# A helical minibinder against a hemerythrin-domain protein

## The starting design and its pose

We begin with a 68-residue minibinder whose three helices rest against a hemerythrin HHE cation binding domain-containing protein from Actinomycetes. The structures and binding changes we discuss are computed predictions, not experimental observations.

Target sequence: MTGGRETTDDASDVVDFLLDQHRQIRGLLAEVLDRSGPERQRAFDEVREMLARHETGEEMIVRPLTRKAPDGRVVADERMAEENEAKRVLADLEKMEVDSNEFVVRFTAFRQAVLEHAEAEEREEFPLLRQTTDPHALIAARDRVRRAEQLAPTHPHPSAKTTVANYVAGPFAAMLDRARDALSRGS

Starting binder: SSSLTKEEIEKLRKEFLEEIEKAEDSLEEAFSLTDKYESKDLSEKEKEQIKIVIFIALVEYMLELYSQ

Folding the sequences together gives this model.
């Protein structure tokens, strides 16, 4: 992106948007390990929120497009399975003290899994989308992802207490729990 | 009151879910509902609550579609 959003992004598509988010996520994941104490907690909260937004847009808007492509169902299902596992691991991490040895060991493995997942999307899903989806539809999908991310609650503290199991089975369930938690905080 | 009650929230959730289910494009319907309520004479807290309820309805619908 080189200037004003509307005038310089007319050719930018959803793949460009998601690649930029991947850059941000990679940076935040490294910060968690590079920092300690309150700074680590803040970095972890920030990457948790960014992952929630990123996955909302992908699961609502992008995965249906991938599934329409030839052989795209397998590609999409593999990415969804990885995301569901990552959500489970993230829920476990949220229960840990960020300075504990347990957190550092578990977060290091989590970061590697997220990086491999992002690389699989970049290698397999994103090129498939550009090969098989009309370029104007990819630009429209970018705008829909932005709208979906704005609509999604961005609470910095999803309530681990209100999700008793803290593991949410299946796609979309984590979004739903987070939104219900956000709604209940309005007392 | 400057906020919605639990009863109002539940009623809106059901109504939004119905509207989203009937729409040809569920995402665009949810966006349209968000725009509609943003323009209403409501408190900022009520508008935020409604936005979250629309999101919940959309996700509930998508969960139904993708759970098969």
């Amino acid at each position: 992106m080189t200037g004003g959003r509307e005038t310089t992004d007319d050719a930018s598509d959803v793949v460009d948007f998601l690649l930029d988010q991947h850059r941000q996520i990679r940076g935040l994941l490294a910060e968690v390990l590079d920092r300690s104490g309150p700074e680590r907690q803040r970095a972890f909260d920030e990457v948790r929120e960014m992952l929630a937004r990123h996955e909302t847009g992908e699961e609502m808007i992008v995965r249906p497009l991938t599934r329409k492509a030839p052989d795209g169902r397998v590609v999409a299902d593999e990415r969804m399975a990885e995301e569901n596992e990552a959500k489970r691991v993230l829920a476990d991490l949220e229960k840990m003290e960020v300075d504990s040895n347990e957190f550092v060991v578990r977060f290091t493995a989590f970061r590697q899994a997220v990086l491999e997942h992002a690389e699989a999307e970049e290698r397999e899903e994103f090129p498939l989308l550009r090969q098989t989806t009309d370029p104007h539809a990819l630009i429209a999908a970018r705008d829909r992802v932005r709208r979906a991310e704005q609509l999604a609650p961005t609470h910095p503290h999803p309530s681990a207490k209100t999700t008793v199991a803290n593991y949410v089975a299946g796609p979309f369930a984590a979004m739903l729990d987070r939104a219900r938690d956000a709604l209940s905080r309005g007392s | 009151s400057s906020s919605l009650t639990k009863e109002e929230i539940e009623k809106l959730r059901k109504e939004f879910l119905e509207e989203i289910e009937k729409a040809e494009d569920s995402l665009e319907e949810a966006f349209s509902l968000t725009d509609k309520y943003e323009s209403k004479d409501l408190s900022e807290k009520e508008k935020e609550q409604i936005k979250i309820v629309i999101f919940i309805a959309l996700v509930e619908y998508m969960l139904e579609l993708y759970s098969q």

The binder's third helix supplies most of the interface, laying Ile52, Phe55, Ile56 and Val59 across a largely nonpolar surface. Its second helix sits against the target's Arg144 and Arg147, which pair with acidic binder side chains.

## The third helix and the amino terminus

Our first variant, Met62→Phe, is predicted to impair binding. On the third helix, the methionine lies against the target's Met60 and Phe172, and the ring keeps those same partners. Binder Phe31 even gains contact with target Leu151, so the contacts leave the loss unexplained. The starting design remains the reference, meaning the best design so far.

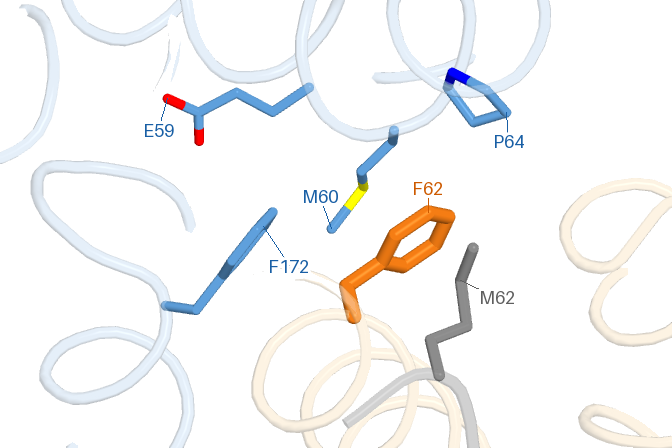
Met62→Phe near target Met60 and Phe172, with the old side chain gray, the new one orange and target residues blue. Throughout, dashed lines are the polar contacts of just the one model drawn; a bond that most other predictions lack is treated as absent in the text.

Ser3→Val outperforms the reference in silico and is carried forward. Serine, in the amino-terminal loop, has no stable target partner, while valine just grazes the target's Gly186. Elsewhere, binder Tyr66 loses contact with target Arg67. So faint a new contact hardly accounts for the gain.

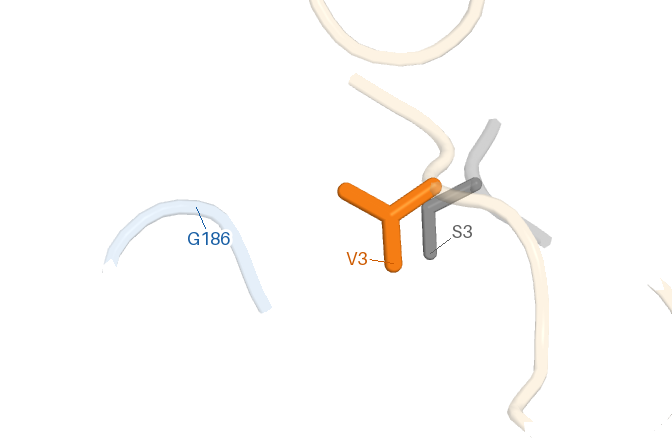
Ser3→Val beside the target's Gly186.

## Across the second and third helices

Leu27→Ala + Ile56→Leu + Glu60→Asp is predicted to impair binding severely, and the binder can no longer be placed reliably. In the reference, Leu27 meets target Ile61 and Arg144, Ile56 meets Leu176, Ala179 and Arg180, and Glu60 forms a salt bridge with Arg180. Shortening two side chains and reshaping another may loosen all three sites, but we cannot separate their effects.

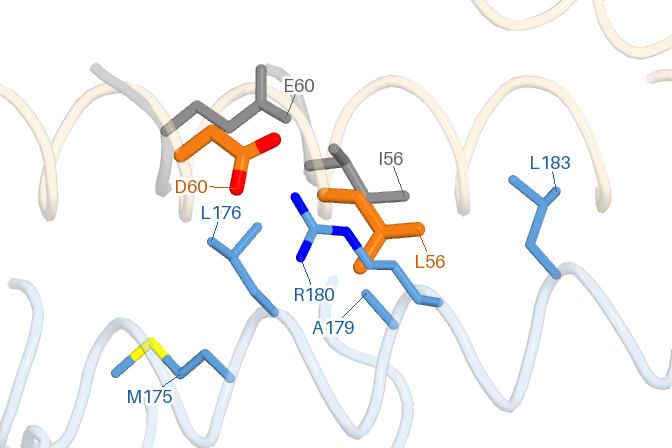
Ile56→Leu + Glu60→Asp laid onto the earlier pose, near target Leu176, Ala179 and Arg180.

Thr34→Ile + Phe55→Leu underperforms badly in silico, with no dependable pose. Thr34 only brushes target Arg147 and Leu151, whereas Phe55 nestles among target Thr56, Met60, Leu151, Ala152, Pro153, Met175 and Ala179. Leucine plausibly underfills that pocket, although the isoleucine may also contribute.

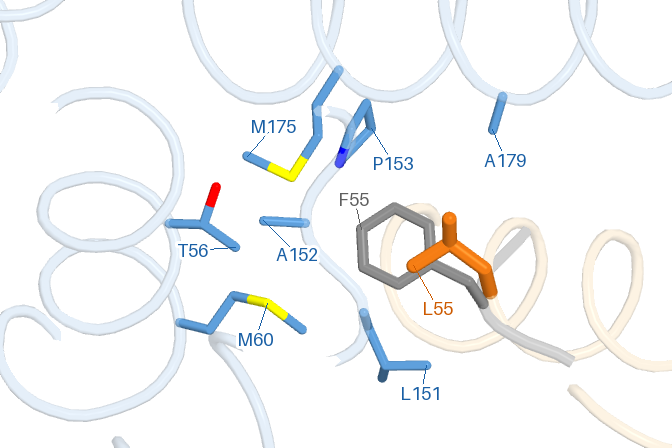
Phe55→Leu among target Met60, Leu151, Pro153 and Met175.

Thr34→Val + Leu63→Ile is predicted to improve binding greatly. Valine trades threonine's hydroxyl for a methyl and settles against target Leu151, a sensible match for a nonpolar neighbor. Isoleucine keeps leucine's contact with target Phe172 and adds Leu176. Nearby, binder Tyr66 gains a backbone hydrogen bond to target Asn166 and contact with Val168. The credit belongs to the pair, and both join Val3 in the reference.

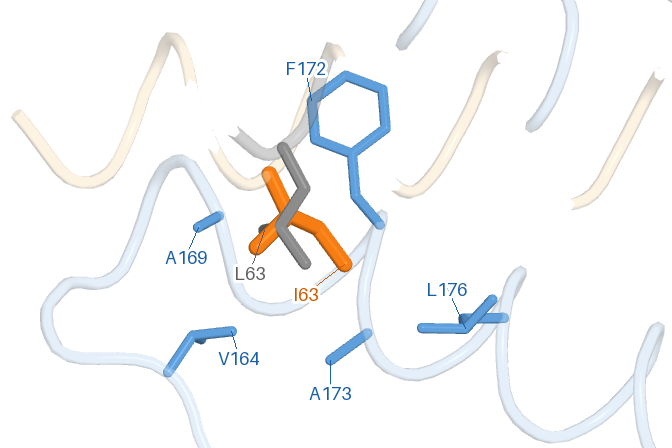
Leu63→Ile near target Val164, Phe172 and Leu176.

## Around target Met60, Leu151 and Arg180

Met62→Tyr underperforms this reference in silico. Here methionine touches only target Phe172. Tyrosine adds contact with target Met60 and a hydrogen bond to its backbone. However, binder Ile63 loses Leu176, and Tyr66 loses Asn166 and Val168, so the local gain may carry a cost farther along the helix.

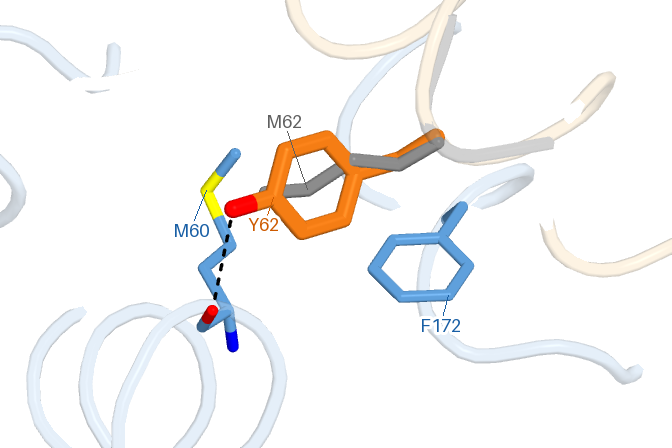
Met62→Tyr with target Met60 and Phe172.

With Glu60→Gln + Met62→Val, binding is predicted to be heavily impaired, and the pose becomes uncertain. Glutamine lacks the charge that pairs with target Arg180, and valine has less reach toward Phe172 than methionine. Either could matter.

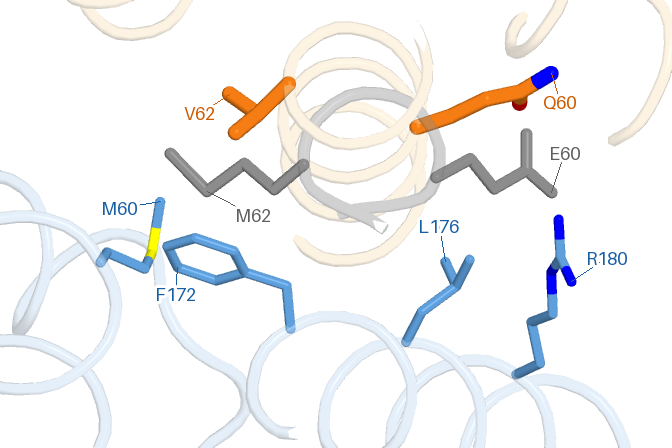
Glu60→Gln + Met62→Val beside target Met60, Phe172, Leu176 and Arg180.

Leu58→Met underperforms by a wide margin in silico. Both side chains lean on target Met60 from the third helix, so the visible changes lie elsewhere: binder Ile56 loses Arg180, Glu60 loses Leu176, and Tyr66 loses its hydrogen bond to Asn166. Perhaps the longer side chain shifts how the helix sits in this background.

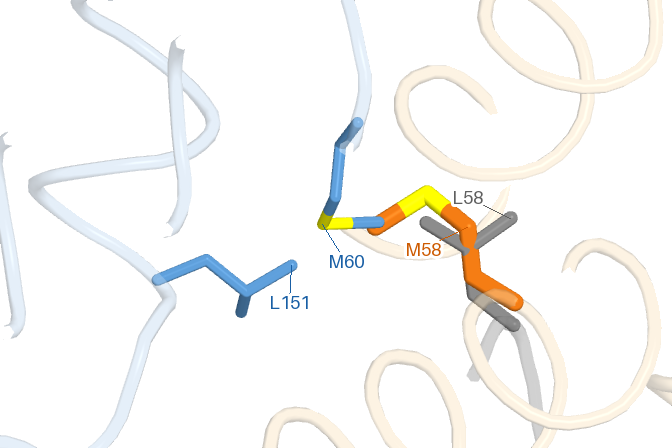
Leu58→Met near target Met60 and Leu151.

Phe31→Ile + Lys51→Tyr is predicted to impair binding sharply, leaving no trustworthy placement. In the reference, the Phe31 ring covers target Arg144, Arg147 and Ala148, while Lys51 rests on Leu151. Isoleucine may cover the arginine stems poorly, or tyrosine may be awkward where a flexible lysine fits.

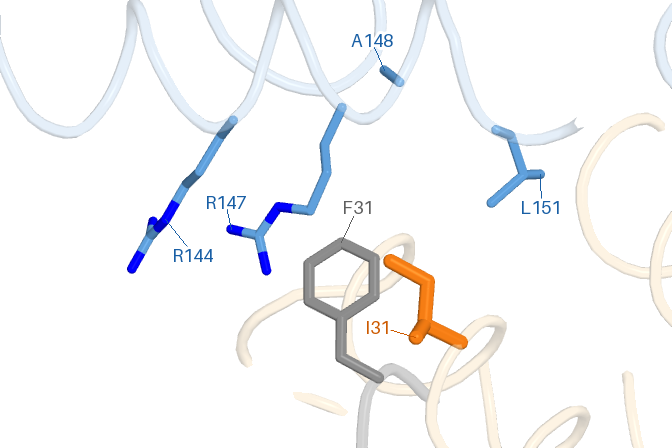
Phe31→Ile facing target Arg144, Arg147, Ala148 and Leu151.

Glu60→Gln alone underperforms heavily in silico, again without a reliable pose. Glutamate touches target Leu176 and pairs with Arg180. Glutamine is nearly the same size but neutral, which suggests that the charge matters. This replacement could by itself account for the earlier loss alongside Met62→Val.

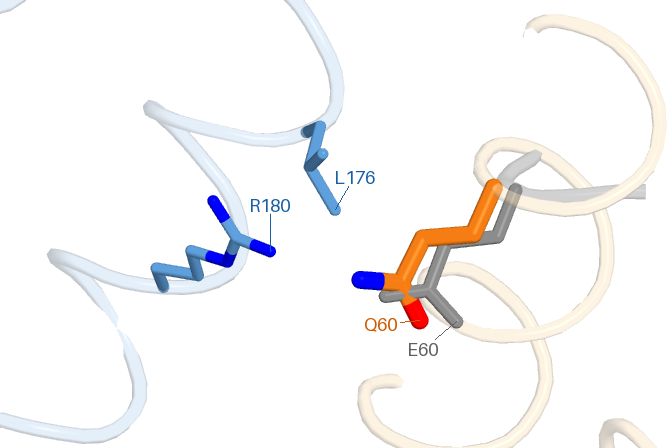
Glu60→Gln next to target Leu176 and Arg180.

## The nonpolar face and its periphery

Ser2→Asp + Val34→Thr + Ile63→Leu is predicted to impair binding greatly. Position 2 has no lasting target contact either way. The other replacements restore the starting residues, weakening contact with target Leu151 and dropping that with Leu176, while binder Tyr66 lets go of Asn166 and Val168. This supports the value of Val34 and Ile63 together, though the added charge may play a part.

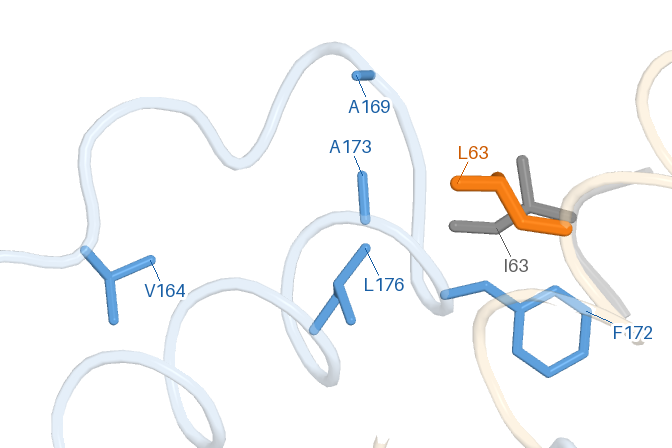
Ile63→Leu near target Val164, Phe172 and Leu176.

Glu46→Lys underperforms drastically in silico, and its placement is unresolved. Glu46, early in the third helix, has no steady partner on the target, so contacts do not explain this. Reversing its charge might disturb the binder's own helices or its attraction to an arginine-bearing surface.

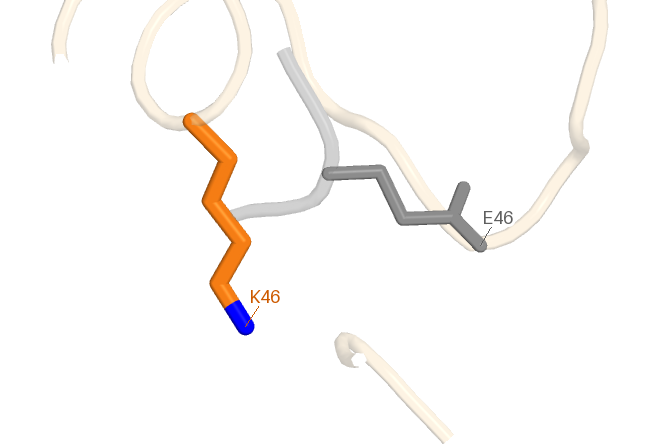
Glu46→Lys laid onto the earlier pose, with no target residue close enough to draw.

For Phe31→Asp + Phe55→Val, the prediction is severely impaired binding with no credible pose. One ring leaves the target's Arg144 and Arg147, and the other leaves the pocket around Met60 and Met175. Aspartate could in principle pair with an arginine, but any such benefit apparently falls short of replacing two aromatic surfaces.

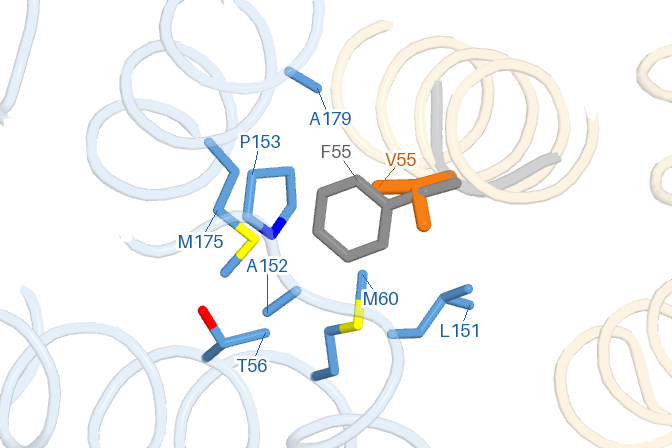
Phe55→Val laid onto the earlier pose, among target Met60, Leu151, Pro153 and Met175.

Phe31→Val + Val59→Arg strongly underperforms in silico and adopts a different pose. Position 31 keeps target Arg147 but trades Arg144 and Ala148 for Leu151. Val59 sits against target Phe172, Met175 and Leu176, whereas the arginine pairs with target Glu59, close to the like-charged Lys87. A long, charged side chain probably suits the original nonpolar patch poorly, although its effect is not isolated.

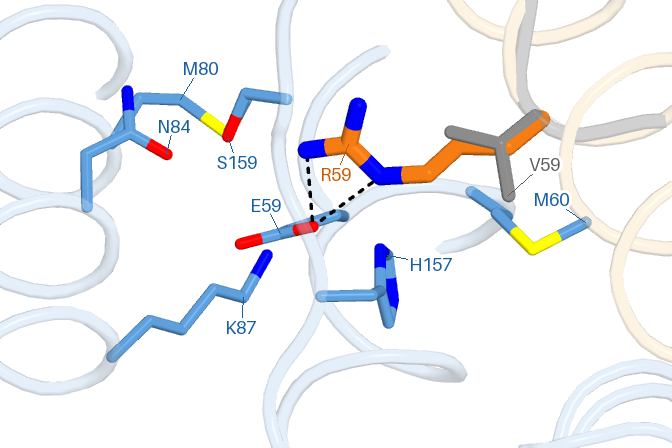
Val59→Arg with the old binder laid onto the new pose, near target Glu59, Met60 and Lys87.

Glu8→Gln + Leu58→Met + Met62→Tyr is predicted to improve binding, and all three are kept. Position 8, on the first helix, makes no steady target contact before or after. Met58 retains target Met60, while Tyr62 keeps Phe172 and adds both contact with Met60 and a hydrogen bond to its backbone. Binder Phe31 exchanges Ala148 for Leu151.

Notice that Met58 and Tyr62 each underperform alone, yet here Ile63 and Tyr66 keep their partners. Lying one helical turn apart, the two may accommodate each other, but we cannot exclude a contribution from Gln8.

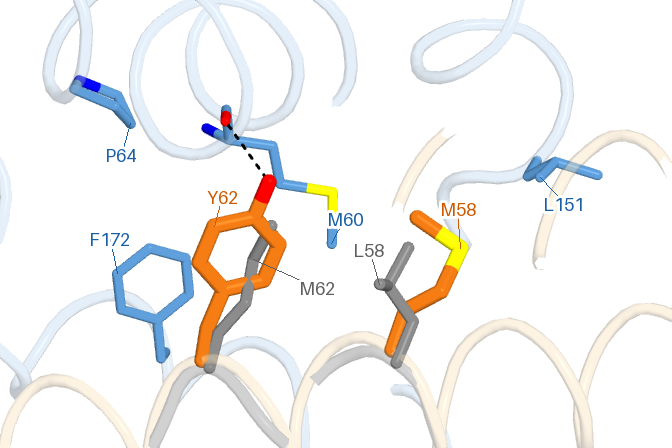
Leu58→Met + Met62→Tyr with target Met60, Pro64, Leu151 and Phe172.

## The whole interface

That variant is the overall best, carrying Ser3→Val + Glu8→Gln + Thr34→Val + Leu58→Met + Met62→Tyr + Leu63→Ile. It far outperforms the starting design in silico, with a confidently predicted interface.

Final binder: SSVLTKEQIEKLRKEFLEEIEKAEDSLEEAFSLVDKYESKDLSEKEKEQIKIVIFIAMVEYYIELYSQ

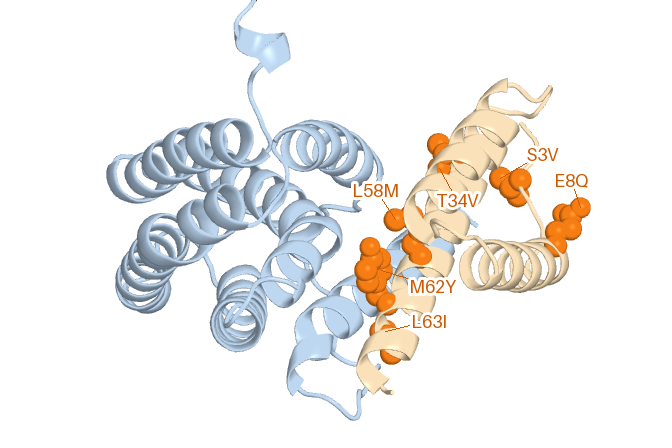
The final complex, with the target pale blue, the binder pale orange and side chains that differ from the start as orange spheres.

So what does this target want? The predictions favor a nonpolar binder face, with Phe55 filling the central pocket and Ile52, Ile56 and Val59 alongside. They favor an aromatic residue at 31, and acids at 25, 28, 35 and especially 60 to meet the target's arginines. Val34 with Ile63 extends the nonpolar fit, while Met58 and Tyr62 are favored only in combination, alongside Gln8.

They disfavor neutralizing Glu60 or reversing the charge at 46, as well as variants that shrink either phenylalanine or put a charge at 59.